Researcher: The target is a bacterial nucleotidyltransferase domain-containing protein, with this sequence: MTSEIKSIIEHICISEGMECSKVILFGSRARGDFDPLSDYDILIVVDGDITRHCKRTLSRKVREALAKKLIGADIIVKSTEEIKYYADKVGNVVRYALHEGIAI

The starting design is a 64-residue minibinder: QSNFEFKLDKQGNLIPQEATPLEQEFYDRLKVFLKQNPGFSLSQRKRAARKFKRDLDIVADAMQ

The two are predicted to dock like this:
Amino acid sequence: MTSEIKSIIEHICISEGMECSKVILFGSRARGDFDPLSDYDILIVVDGDITRHCKRTLSRKVREALAKKLIGADIIVKSTEEIKYYADKVGNVVRYALHEGIAI
Amino acid sequence: QSNFEFKLDKQGNLIPQEATPLEQEFYDRLKVFLKQNPGFSLSQRKRAARKFKRDLDIVADAMQ
Repeated sequence: MTSEIKSIIEHICISEGMECSKVILFGSRARGDFDPLSDYDILIVVDGDITRHCKRTLSRKVREALAKKLIGADIIVKSTEEIKYYADKVGNVVRYALHEGIAI
Repeated sequence: QSNFEFKLDKQGNLIPQEATPLEQEFYDRLKVFLKQNPGFSLSQRKRAARKFKRDLDIVADAMQ
């Protein structure tokens, strides 16, 4: 499942002209306390400066592709620089994802 | 924004419905999913139907 999710995300990143640096699974699917109906919480890390519009487009296209496969997912898109900024911000979802997440 | 809803009887079995090709695809996939999870309670079957409806709506909206 996670290899299929990663492959879909990487394909869409390429088609959108974005360089995917890392895909991080977090939340219940990463902790192992999920059930068959649990969503996948996913952080997509993209190299380079990325606009809010480009983030929304990537998130939307990834969500659509995963829905076609019946994979329920919550998508967060961050640039490498945003990861550096938020990595030490207590209460921020990025810090949470980096601490308990699994690179897939 | 589809008005289509997956209908379950009191035992949690899918009720046959008139459907568009896309709705039929998701209906058939839900039927397979429920068959693969025979231990699901009625509540879990209803949750599955809502989850599949959410995915159907996402795909349907993308086609518009």

Modeller: All structures and binding effects here are computed, not measured.

Researcher: What happens with methionine in place of Lys51, in the binder's second helix?

Modeller: That edit is predicted to be harmful, so the starting design remains our baseline, the best design so far. Neither version can be placed reliably on the target, which leaves no contacts to explain the cost of removing this positive charge.

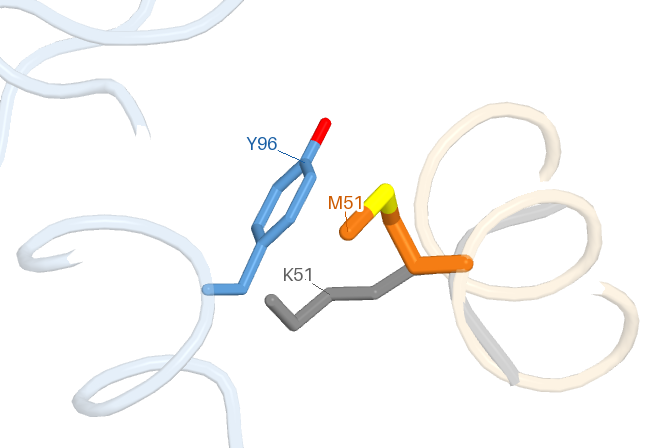
Methionine in place of binder Lys51, with the old binder laid onto the new pose, the old side chain gray, the new one orange and target Tyr96 blue. Dashes in these pictures mark polar contacts in a single prediction; the text goes by what most predictions agree on, which may be fewer bonds.

Researcher: And tyrosine in place of Val59, further along that helix?

Modeller: It is expected to reduce affinity, and valine stays. A small branched side chain becomes a large aromatic one, but the binding geometry is uncertain both before and after, so crowding is only a guess.

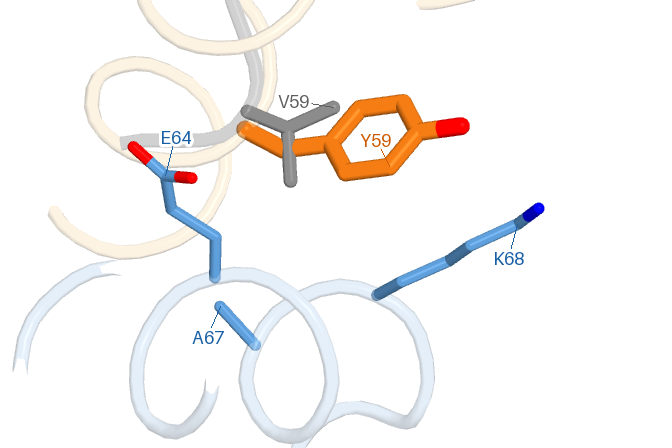
Tyrosine in place of binder Val59, with target Glu64, Ala67 and Lys68.

Researcher: How about isoleucine in place of Ala48, in the same helix?

Modeller: Predicted affinity falls, and the edit is dropped. There is still no dependable pose to interpret. Isoleucine is bulkier than alanine and less suited to a helix, and either property might matter.

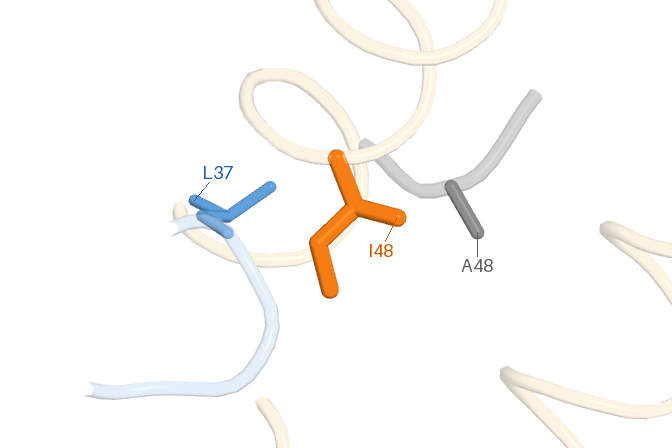
Isoleucine in place of binder Ala48, with target Leu37.

Researcher: What does arginine in place of Ala62 do, near the binder's C-terminus?

Modeller: It is predicted to be harmful, so the baseline stands. The edit puts a long, positively charged side chain late in the second helix, but with neither design docked convincingly, the loss cannot be traced to a contact.

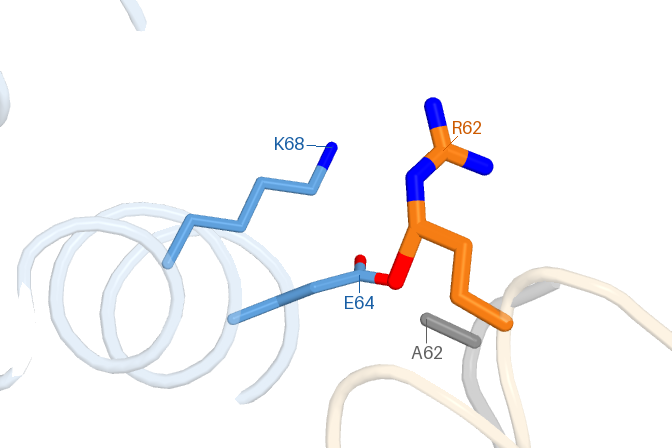
Arginine in place of binder Ala62, with target Glu64 and Lys68.

Researcher: And serine in place of that same Ala62?

Modeller: Serine is predicted to be harmless, with no real gain, so alanine stays. The placement remains uncertain. Taken with the arginine mutant, this suggests that the position accepts a small, neutral side chain more readily than a long, positive one.

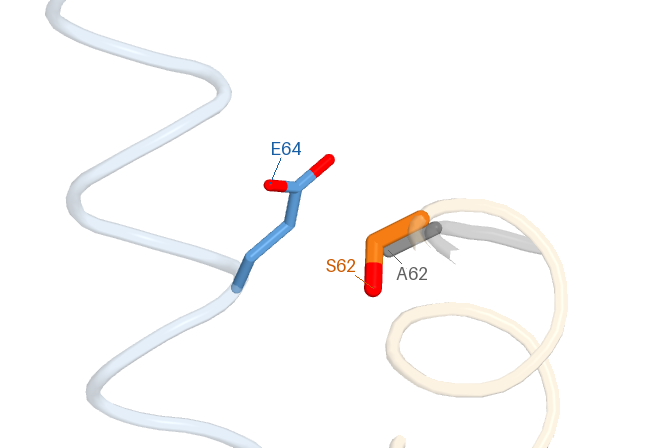
Serine in place of binder Ala62, with target Glu64.

Researcher: What about asparagine in place of Arg47, also in the binder's second helix?

Modeller: That is expected to reduce affinity, and arginine is retained. Asparagine is shorter, uncharged and a poorer helix former. Without a trustworthy pose for either design, these possible causes cannot be separated.

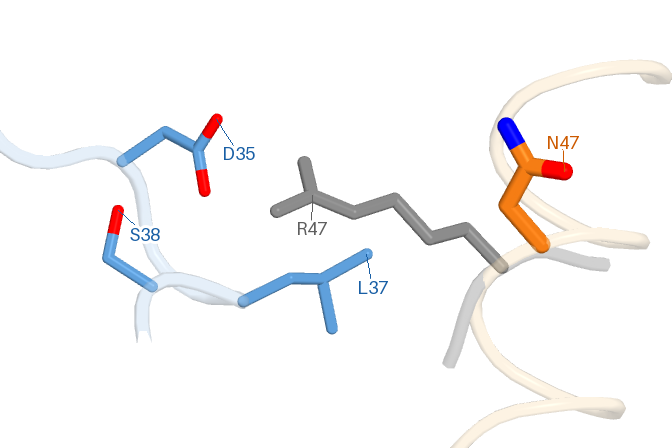
Asparagine in place of binder Arg47, with target Asp35, Leu37 and Ser38.

Researcher: How does leucine in place of Ile15 fare, in a loop of the binder?

Modeller: It is predicted to be helpful, and this mutant becomes the baseline. The binder now has a credible position on the target, yet Leu15 makes no consistent contact there, so its contacts do not explain the gain. Moving the side chain's branch point may affect how the binder itself packs.

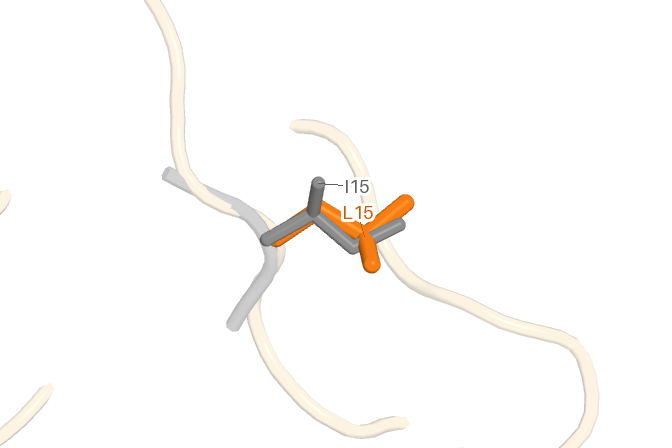
Leucine in place of binder Ile15, with no target residue close enough to be drawn.

Researcher: With Leu15 carried forward, what does methionine in place of the binder's Ala48 do?

Modeller: It is expected to reduce affinity sharply, and is discarded. In the baseline, Ala48 rests against Leu37 in a target loop, whereas the mutant has no reliable placement. Both isoleucine and methionine do worse than alanine here, which suggests a close fit with room for little more than a methyl group.

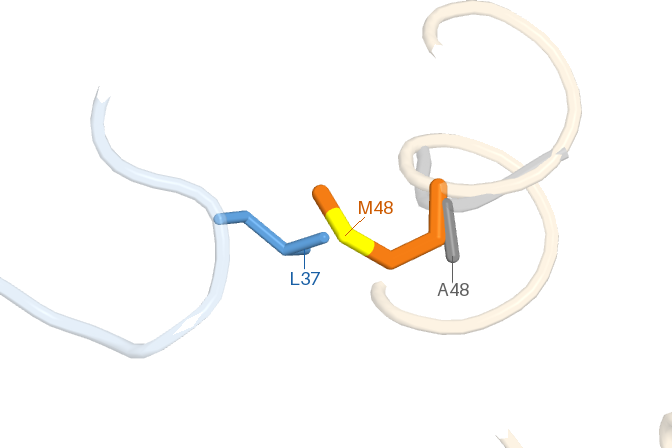
Methionine in place of binder Ala48, with the mutant laid onto the earlier design's pose and target Leu37 drawn.

Researcher: What about glutamate in place of Lys10, in a binder loop?

Modeller: The charge reversal is predicted to be harmless but no improvement, so the baseline is unchanged. Neither residue keeps in contact with the target. Elsewhere, binder Lys51 loses its hydrogen bond to the backbone of target Leu37, apparently at little overall cost.

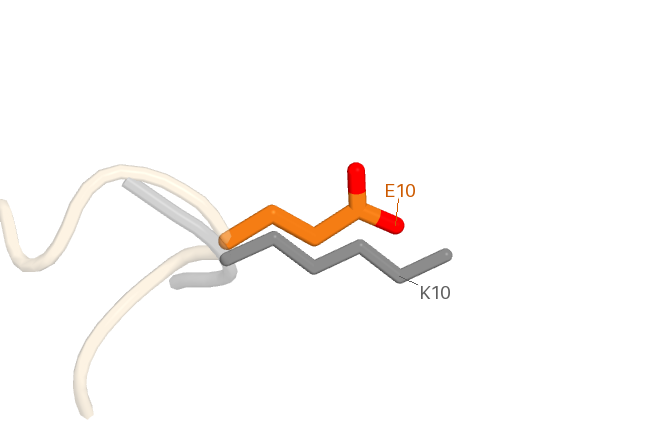
Glutamate in place of binder Lys10, with no target residue near enough to show.

Researcher: And glutamine in place of Glu23, in the binder's first helix?

Modeller: Expected affinity stays about the same, and glutamate remains. The edit removes a charge while roughly preserving shape. Neither side chain engages the target consistently, which may be why the difference matters so little.

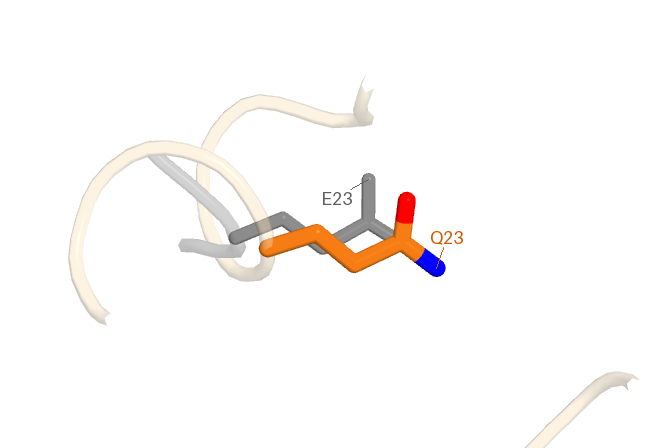
Glutamine in place of binder Glu23, with no target residue close enough to appear.

Researcher: Suppose the binder takes three edits together: glutamate in place of Pro16, alanine in place of Val32 and alanine in place of Asp55?

Modeller: Together they are expected to enhance affinity greatly, and all three join Leu15 in the baseline. Position 16, in a loop, and position 32, in the first helix, have no lasting target contact before or after. In the second helix, Asp55 lies against target Ala67 and Leu70, while Ala55 touches only Ala67.

Taking a carboxylate away from those nonpolar side chains could help, because shielding a charge from water is costly. The other two edits might act through the binder's fold, though, so no single one can be credited.

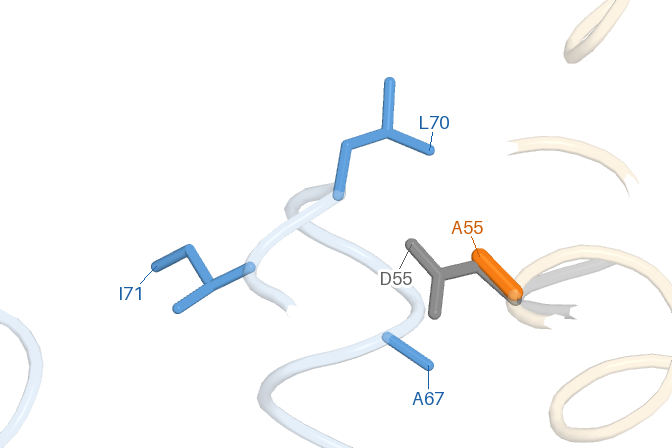
Alanine in place of binder Asp55, with target Ala67, Leu70 and Ile71.

Researcher: On that baseline, what comes of tyrosine in place of Phe26, in the binder's first helix?

Modeller: It is predicted to be harmless, without an advantage, so phenylalanine stays. Both rings sit against target Leu70. The shared aromatic surface seems to be what this contact uses, and the added hydroxyl is tolerated.

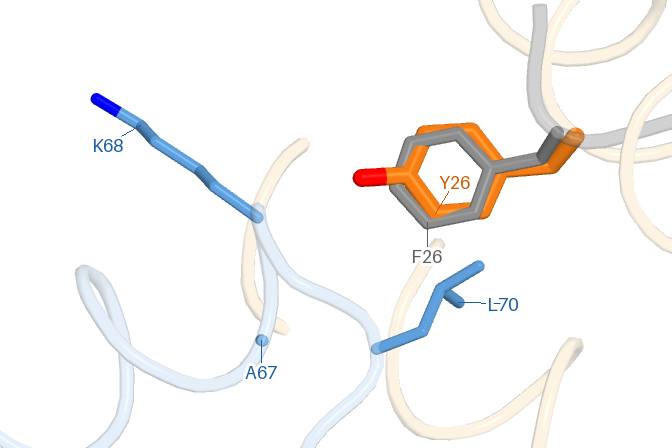
Tyrosine in place of binder Phe26, with target Ala67, Lys68 and Leu70.

Researcher: And valine in place of Arg29, a turn further along?

Modeller: This is predicted to be very harmful, and arginine is kept. Binder Arg29 donates a hydrogen bond to the backbone of target Lys68 and lies against target Leu70. With valine, the binder's position becomes uncertain. Arginine offers a long stem for packing and a polar tip for bonding, and a short, nonpolar side chain probably cannot replace that combination.

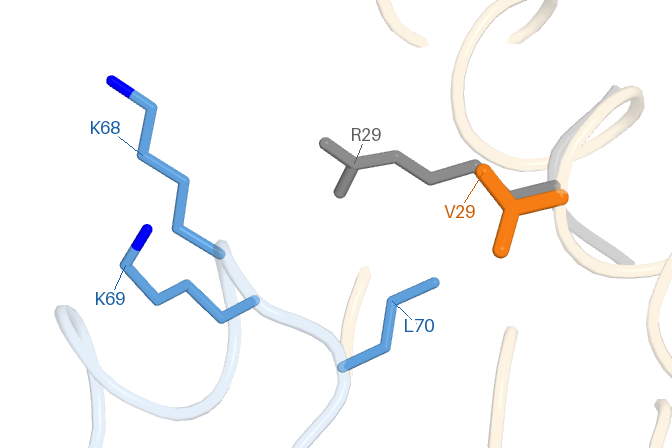
Valine in place of binder Arg29, with target Lys68, Lys69 and Leu70.

Researcher: What about valine in place of Ile58, in the binder's second helix?

Modeller: Predicted affinity drops steeply, so isoleucine stays. Ile58 meets Arg63, Glu64 and Ala67 on a target helix. Valine keeps the latter two but no longer reaches Arg63, and binder Ala55 also loses contact with target Ala67. Removing a single carbon appears to loosen the fit beyond the edited position.

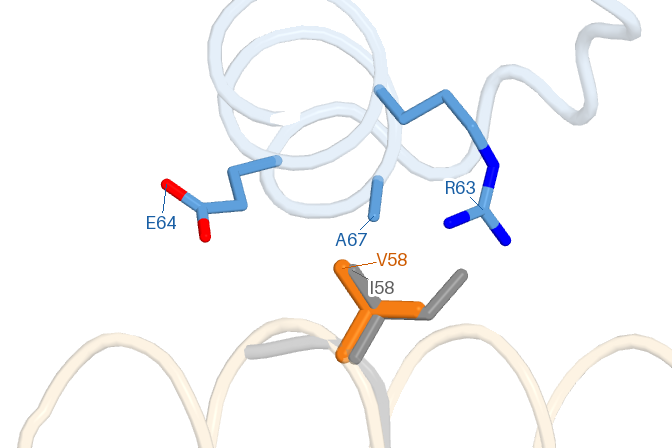
Valine in place of binder Ile58, with target Arg63, Glu64 and Ala67.

Researcher: How does tyrosine in place of the binder's Val59 fare on the present baseline?

Modeller: Here it is expected to reduce affinity greatly, and again it is set aside. Val59 nestles against target Ala67 and Lys68, while the mutant cannot be docked with any certainty. Tyrosine does worse in both backgrounds, plausibly because its ring is too large for the space between the binder and target helices.

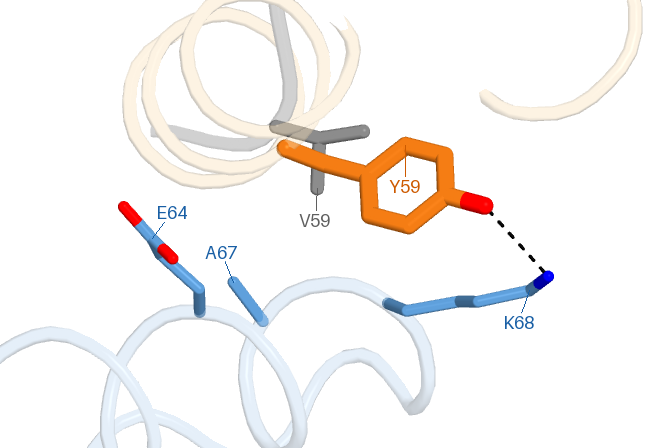
Tyrosine in place of binder Val59, shown with Glu64, Ala67 and Lys68 of the target.

Researcher: What if the binder has tyrosine in place of Phe40, leucine in place of Ala48 and glutamine in place of Phe52?

Modeller: The combination is predicted to be very harmful, and none of it is carried forward. In the baseline, the loop residue Phe40 touches target Pro36 and Leu37. From the second helix, Ala48 meets target Leu37 and Phe52 meets target Leu70. The mutant has no dependable pose.

Crowding at position 48 would fit the isoleucine and methionine results. However, the other two edits add polarity at nonpolar contacts, so the blame cannot be assigned to any one of them.

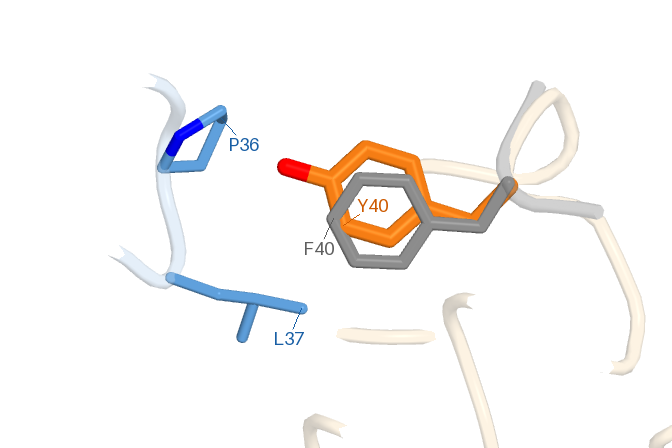
Tyrosine in place of binder Phe40, with the mutant laid onto the earlier design's pose and target Pro36 and Leu37 drawn.

Researcher: What does leucine in place of the binder's Ala55 do?

Modeller: It is expected to enhance affinity, and this mutant becomes the baseline. Alanine touches only target Ala67, whereas leucine also reaches target Leu70. The original aspartate touches both as well, so reach alone is unlikely to be the reason. Leucine probably suits the site because it spans those residues with a nonpolar surface.

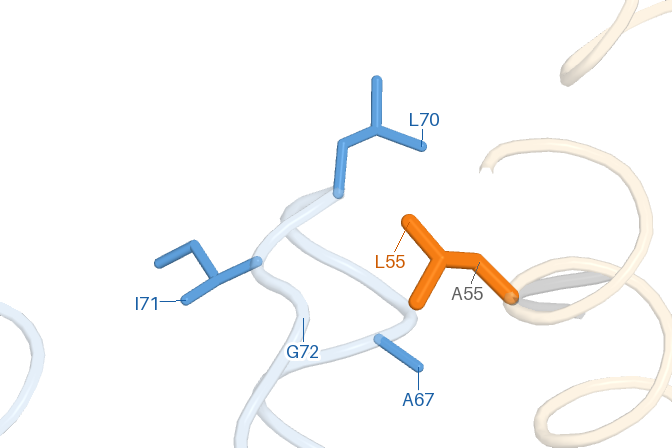
Leucine in place of binder Ala55, with target Ala67, Leu70, Ile71 and Gly72.

Researcher: And asparagine in place of the binder's Phe26?

Modeller: That is predicted to be harmful, so the baseline holds. Phenylalanine sits against target Leu70, which asparagine only grazes. Elsewhere, binder Phe33 gains contact with target Pro36 and binder Lys51 forms a salt bridge with target Asp39, but these evidently do not compensate. Since tyrosine is tolerated, the likely problem is the loss of a broad packing surface.

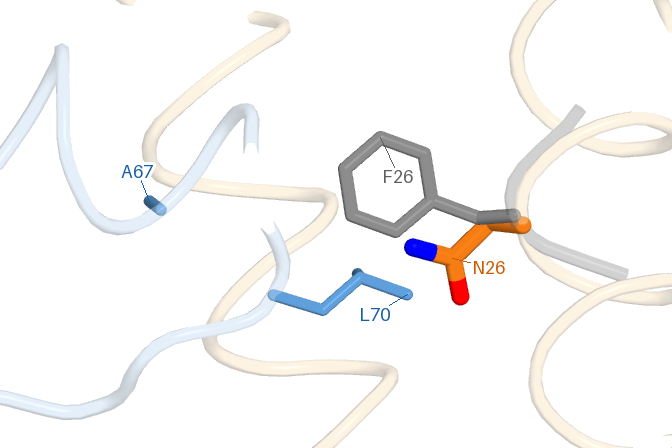
Asparagine in place of binder Phe26, with target Ala67 and Leu70.

Researcher: Which design comes out best overall?

Modeller: It is the binder with leucine in place of Ile15, glutamate in place of Pro16, alanine in place of Val32 and leucine in place of Asp55. It is predicted to bind far better than the starting design, and its interface is modelled with confidence.

Its sequence is: QSNFEFKLDKQGNLLEQEATPLEQEFYDRLKAFLKQNPGFSLSQRKRAARKFKRLLDIVADAMQ

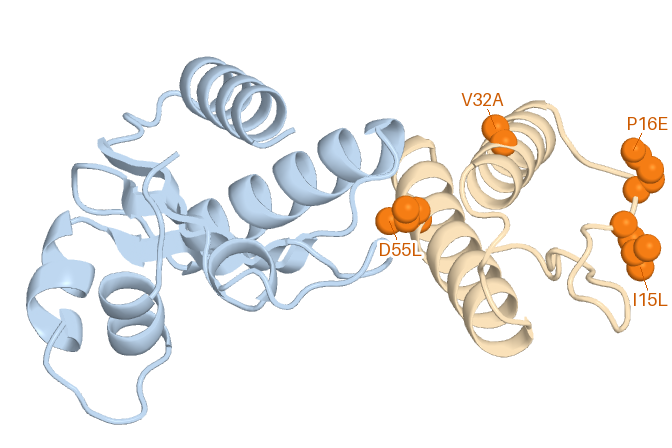
The whole final complex, with the target pale blue, the binder pale orange and the side chains that differ from the start as orange spheres.

Researcher: So what does this target want from a binder?

Modeller: The predictions favor closely fitted, mostly nonpolar packing on two patches. One is the target helix bearing Arg63, Glu64, Ala67 and Lys68, together with Leu70 in the following loop. Binder Leu55, Ile58, Val59 and Ala62 line that helix, while binder Phe26, Arg29, Phe52 and Leu55 gather around target Leu70. The preferred binder side chains are an aromatic ring at 26, the long arginine at 29, a nonpolar leucine at 55, the full reach of isoleucine at 58, a compact valine at 59 and something small at 62.

The other patch is the target loop from Asp35 to Asp39. Binder Phe33, Phe40, Arg47, Ala48 and Lys51 surround target Leu37, with the small alanine favored at 48. Salt bridges link binder Arg47 to target Asp35 and binder Arg54 to target Asp39. Binder Lys51 hydrogen-bonds to the backbone of target Leu37, although it also lies near the like charge of the target's own Arg29. The roles of binder Phe33, Phe40, Phe52 and Arg54 rest mainly on the modelled structure, since none is edited alone.

The predictions argue against bulky replacements at binder positions 48, 59 and 62, shorter side chains at 26, 29 and 58, and giving up the positive residues at 47 and 51. They also favor leucine at 15, so positions that make no steady contact with the target deserve attention too.